The target was the DUF1292 domain-containing protein from Floccifex.

Target sequence: MSSVQIDTYTIIDGTGKPIEVALMDVFEKDGIQYASVSEIIEDEIQDDLYIYRCQNEGMDMTFEEIKSDEEFNEVVKYYMSFYGFD

Starting nanobody, numbered sequentially along the chain: QVQLQESGGGLVQAGGSLRLSCTASGRTISSFTMGWFRQAPGKDREFVAAIGGRGGRTDNAGSVKGRFTISRDNAKNTVYLQMNSLKPEDTAVYYCAATVVRVPSSEDAYPYWGQGTQVTVSS

The two are predicted to dock like this:
């Protein structure tokens, strides 16, 4: 693997627990910006993804949980299309 | 195009065993979360089991714990559901599904689905 610069953040998961994540991707669907992130445990980036809405706030980024099951399904489906699921 | 195809369903007597397979074509699925769901006649589709990517994390519905085991063989691009101690209540169409998110039990988190395979458990 080539050297890749990866931004990291601390976010609050769905159970209220703070977790450290690596920003894996940022994408847009229907005018809304989203991010895929992977948890970092003991300095290792995990395989599993979380997907959030995101917004740039100055030089930083904030993340918001996708509350709608319908929005979540469509966003995950859209993102998976980049992996050849169509 | 990725396609998911279930197989291994059939008719079995109560107390018996079946092994379902879900094979993906078109793309390697080793990093995806794969799940099994089932739908009995007249009922909503319900979660059965899921297995995460290379980490191998699994989750099982309470109704099948101890009886069903999910596993994967990434070299064959295949996920399995071993069903033991089958009951008539396990009769359903079993569906394989895929997502990229962490081992969820909600069908809304799985945008891609196979066609289903019928399992019928006679009393």
């Amino acid at each position: 693997m080539s050297s890749v610069q990866i931004d990291t953040y601390t976010i609050i998961d769905g159970t209220g627990k703070p977790i450290e994540v690596a920003l894996m991707d940022v994408f847009e669907k229907d005018g809304i910006q989203y991010a895929s992130v992977s948890e970092i445990i003991e300095d290792e980036i995990q395989d599993d993804l979380y997907i959030y809405r995101c917004q740039n706030e100055g030089m930083d980024m904030t993340f918001e949980e996708i509350k709608s099951d319908e929005e979540f399904n469509e966003v995950v489906k859209y993102y998976m299309s980049f992996y050849g699921f169509d | 195009q990725v396609q998911l195809q279930e197989s291994g369903g059939g008719l079995v007597q109560a107390g018996g065993s079946l092994r379902l397979s879900c094979t993906a074509s078109g793309r390697t699925i080793s990093s995806f979360t794969m799940g099994w769901f089932r739908q009995a006649p007249g009922k909503d589709r319900e979660f059965v089991a899921a297995i995460g990517g290379r980490g191998g994390r699994t989750d099982n519905a309470g109704s099948v714990k101890g009886r069903f085991t999910i596993s994967r063989d990434n070299a064959k691009n295949t996920v399995y559901l071993q069903m033991n101690s089958l009951k008539p209540e396990d009769t359903a169409v079993y569906y394989c599904a895929a997502t990229v998110v962490r081992v969820p039990s909600s069908e809304d988190a799985y945008p891609y689905w196979g066609q289903g395979t019928q399992v019928t458990v006679s009393s």

All complexes described here were modeled, and all binding outcomes were predicted from them rather than measured.

The first design, V100I/D108H, came out far ahead of the starting nanobody in the prediction. Both positions lay in CDR3. Val100 had touched the target's Leu49 and Met80, and the longer isoleucine reached Tyr79 and Tyr83 as well. Asp108 had sat close to the like charge of the target's Asp69, whereas histidine hydrogen-bonded to that residue and kept the backbone hydrogen bond to Asn73. Fuller packing and relief of repulsion could each have helped. This design became the incumbent.

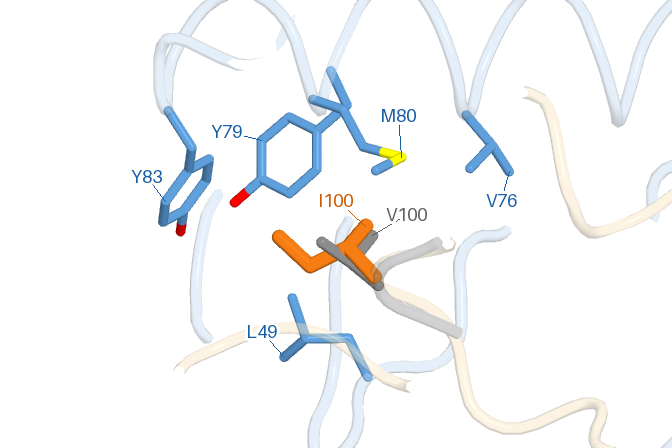
V100I beside the target's Leu49, Tyr79, Met80 and Tyr83, with the old side chain gray, the new one orange and target residues blue. The close-ups each come from a single predicted structure, whose polar contacts are dashed; some don't hold up in repeat predictions, and the text doesn't count them.

V103M/A109N finished far behind in the prediction. Both original CDR3 residues had rested against the target's Phe72, and the variant could not be placed reliably on the target. Larger side chains, one of them polar, may have fitted poorly around the ring, though neither replacement could be blamed individually.

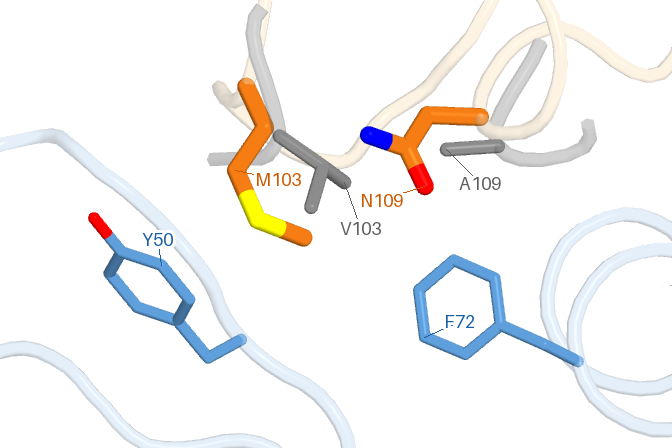
V103M/A109N near the target's Tyr50 and Phe72.

With A98G, the prediction put the nanobody far behind the incumbent. The alanine, at the base of CDR3, had touched the target's Phe85, but glycine held no lasting contact. The binder's Val2 also lost Phe85, and its Phe32 lost Tyr83, suggesting that one methyl group had supported a wider hydrophobic cluster.

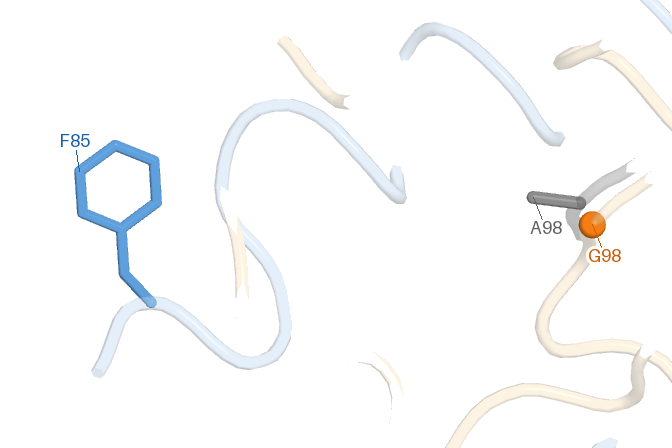
A98G next to the target's Phe85.

The pair A109G/P111H also came out far behind in the prediction. In CDR3, Ala109 had met the target's Phe72, while Pro111 had lain along a target helix at Val76, Lys77 and Met80. The variant had no dependable binding geometry, perhaps because it gave up both small nonpolar contacts and loosened the loop.

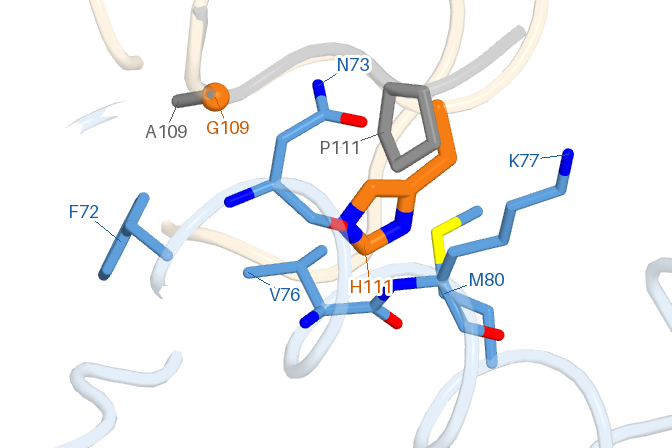
A109G/P111H laid onto the incumbent's pose, with the target's Phe72, Val76, Lys77 and Met80.

P111W alone left the design far behind in the prediction, and its position on the target was uncertain. Since tryptophan is largely nonpolar, hydrophobicity did not seem sufficient here. The surface at the target's Val76, Lys77 and Met80 probably suited proline's compact ring, its restraint on the backbone, or both.

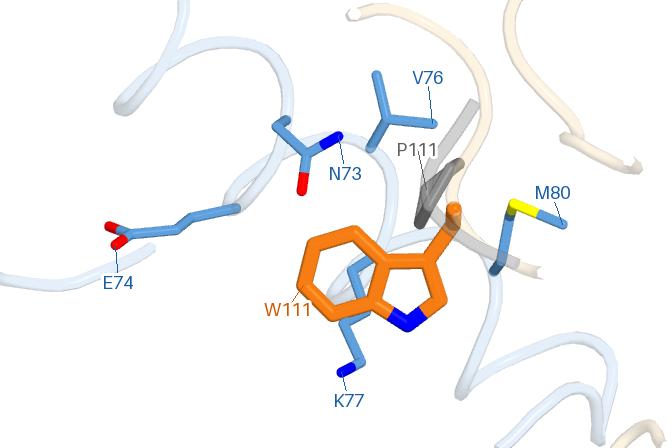
P111W laid onto the incumbent's pose, with the target's Asn73, Val76, Lys77 and Met80.

Y112F, at the end of CDR3, came out ahead in the prediction. Phenylalanine touched the same target residues as tyrosine had: Lys77, Met80, Phe85 and Asp86. The tyrosine's hydrogen bonds to the target backbone, present at the start, were already absent in the incumbent, so its hydroxyl may have been dispensable. The contacts did not otherwise explain the gain. Phe112 was carried forward.

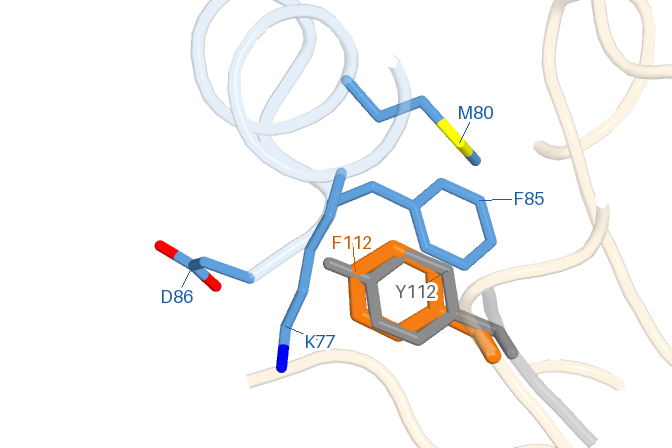
Y112F among the target's Lys77, Met80, Phe85 and Asp86.

R102N/H108E fell far behind the new incumbent in the prediction, and no convincing complex emerged. In CDR3, Arg102 had formed a salt bridge with the target's Asp48, lain against Tyr50 and made a main-chain hydrogen bond with Leu49. Asparagine could not supply that charge, while glutamate restored a negative charge at the position facing Asp69. Either could have been costly on this acidic target.

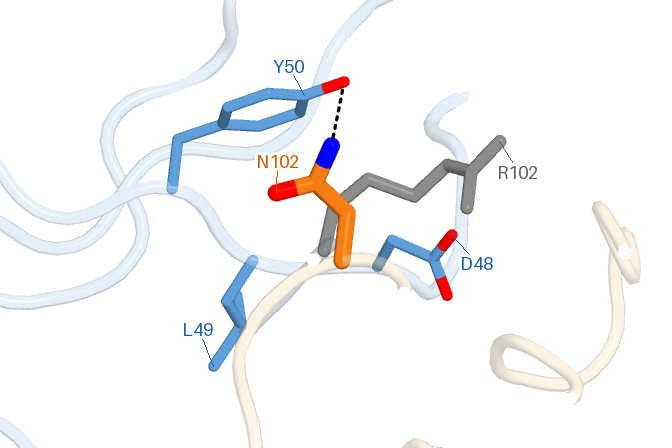
R102N near the target's Asp48, Leu49 and Tyr50.

The reversion I100V came out behind in the prediction. Valine kept contact with the target's Tyr79 and Met80 but lost Leu49 and Tyr83, and the binder's His108 lost its hydrogen bond to Asp69. Made alone, this replacement showed that isoleucine contributed in its own right, presumably by filling the hydrophobic patch more completely.

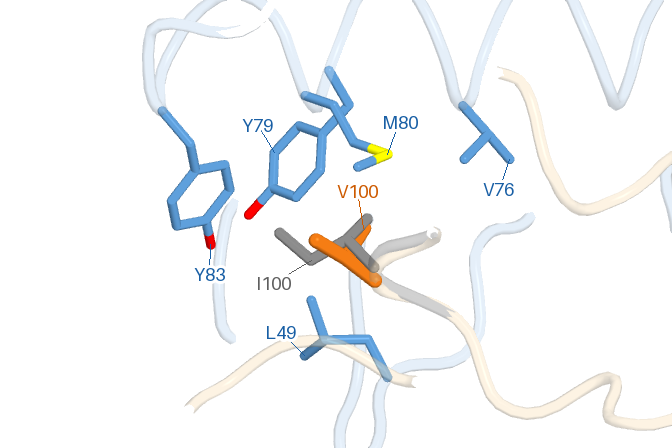
I100V among the target's Leu49, Tyr79, Met80 and Tyr83.

In CDR2, G53N put the design far behind in the prediction. The glycine had only grazed the target's Asp47 and Asp48, yet the variant had no well-defined placement. So faint a contact did not account for the loss, although the loop may have needed glycine's small size or backbone freedom.

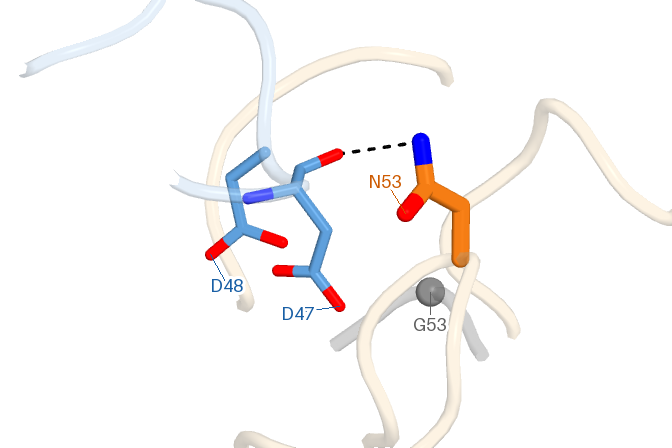
G53N beside the target's Asp47 and Asp48.

For A98K, the predicted result was far behind the incumbent, with no trustworthy arrangement of the two proteins. A long, charged side chain now replaced the methyl group that had met the target's Phe85. Together with the glycine result, this suggested a site requiring a small nonpolar side chain.

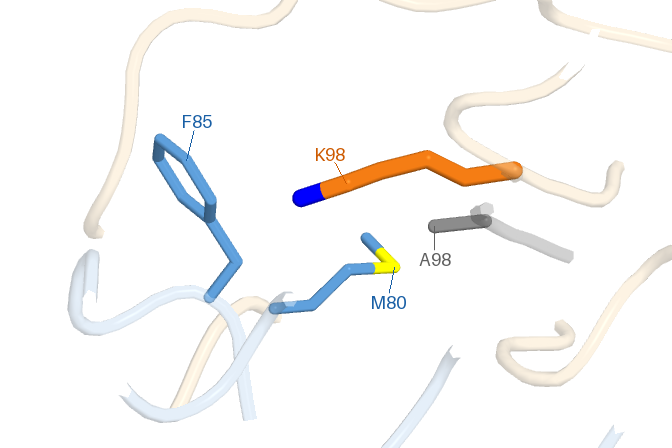
A98K near the target's Met80 and Phe85.

F112V came out behind in the prediction. Where the ring had spanned the target's Lys77, Met80, Phe85 and Asp86, valine reached only Met80. The binder's Val2 and Phe32 also lost their respective contacts with Phe85 and Tyr83. The breadth of an aromatic ring appeared to matter here.

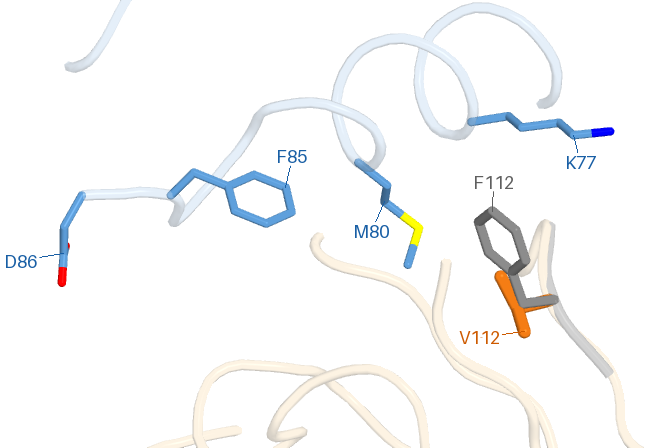
F112V with the target's Lys77, Met80, Phe85 and Asp86.

R27V, in CDR1, moved the design ahead in the prediction. Arginine had hydrogen-bonded to the backbone of the target's Tyr83 and touched Gly84 and Phe85, whereas valine retained only Phe85. The contacts alone did not explain the improvement, but a compact nonpolar group may have suited that ring better than a flexible, charged one. This design became the incumbent.

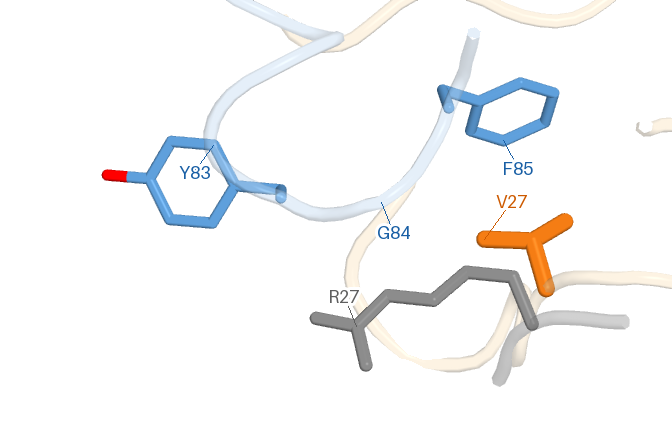
R27V beside the target's Tyr83, Gly84 and Phe85.

F32G, also in CDR1, landed far behind in the prediction. Phe32 had nestled against the target's Met80, Tyr83 and Phe85, and without it the modeled complex was unreliable. Removing the ring probably left a cavity in the hydrophobic cluster.

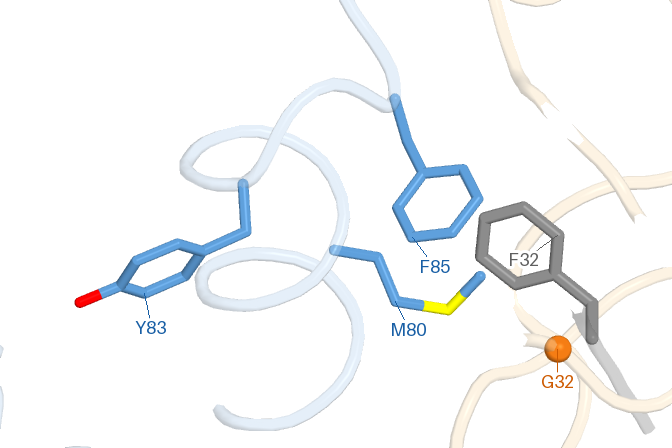
F32G near the target's Met80, Tyr83 and Phe85.

A98N/I100D came out far behind in the prediction and settled into no clear binding mode. Asparagine replaced the alanine against the target's Phe85, and aspartate replaced the isoleucine among Leu49, Tyr79, Met80 and Tyr83. Burying polar or charged groups there would be expected to cost hydration with little in return, though the effects could not be separated.

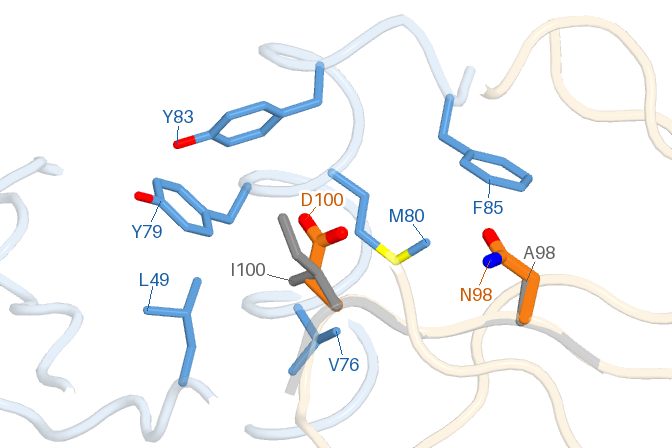
A98N/I100D laid onto the incumbent's pose, with the target's Leu49, Tyr79, Met80, Tyr83 and Phe85.

The prediction placed I100F/P111R far behind, again without a credible complex. Ile100 and Pro111 had both touched the target's Met80. Phenylalanine may have crowded the isoleucine's site, and arginine brought bulk and positive charge toward the target's Lys77. Because losing the proline had already been damaging on its own, this said little about phenylalanine.

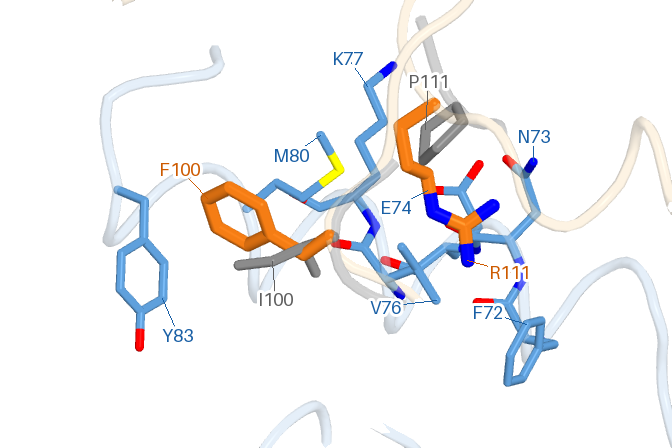
I100F/P111R laid onto the incumbent's pose, with the target's Val76, Lys77, Met80 and Tyr83.

F32Y/T99A ended far behind in the prediction, with its orientation on the target unresolved. Tyrosine added a hydroxyl to the ring that had met the target's Met80, Tyr83 and Phe85. Thr99, in CDR3, had merely brushed Val76 and Met80 but might have helped shape the loop. Either replacement could have been responsible.

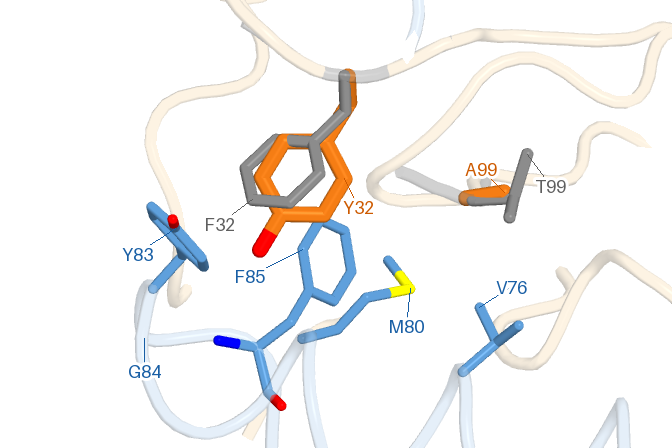
F32Y/T99A laid onto the incumbent's pose, with the target's Val76, Met80, Tyr83 and Phe85.

The best design overall carried R27V/V100I/D108H/Y112F. It came out far ahead of the starting nanobody in the prediction, with a confidently modeled interface.

Final sequence: QVQLQESGGGLVQAGGSLRLSCTASGVTISSFTMGWFRQAPGKDREFVAAIGGRGGRTDNAGSVKGRFTISRDNAKNTVYLQMNSLKPEDTAVYYCAATIVRVPSSEHAYPFWGQGTQVTVSS

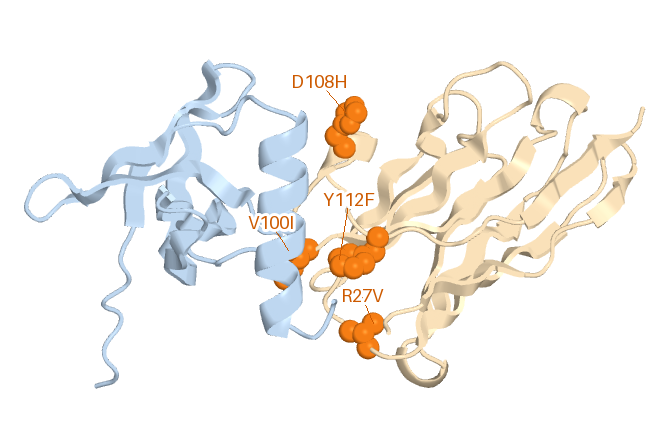
The whole final complex, with the target pale blue, the binder pale orange and the side chains that differ from the start as orange spheres.

The predictions favored close nonpolar packing around the target's Met80, Tyr83 and Phe85. On the binder, this meant phenylalanine at 32 and 112, isoleucine at 100, valine at 27, alanine at 98 and proline at 111. The target's Phe72 was covered by the binder's Val101, which was never varied, and Ala109, which was changed only in pairs.

At the acidic edges, the favored designs had Gly53 in CDR2, Arg102 paired with the target's Asp48, and histidine rather than an acid at 108, facing Asp69, although the replacements at 102 and 108 were never isolated. The predictions argued against stripping side chains from the hydrophobic cluster, introducing charge into it, or putting bulky residues where the binder's Gly53, Ala98 and Pro111 sat.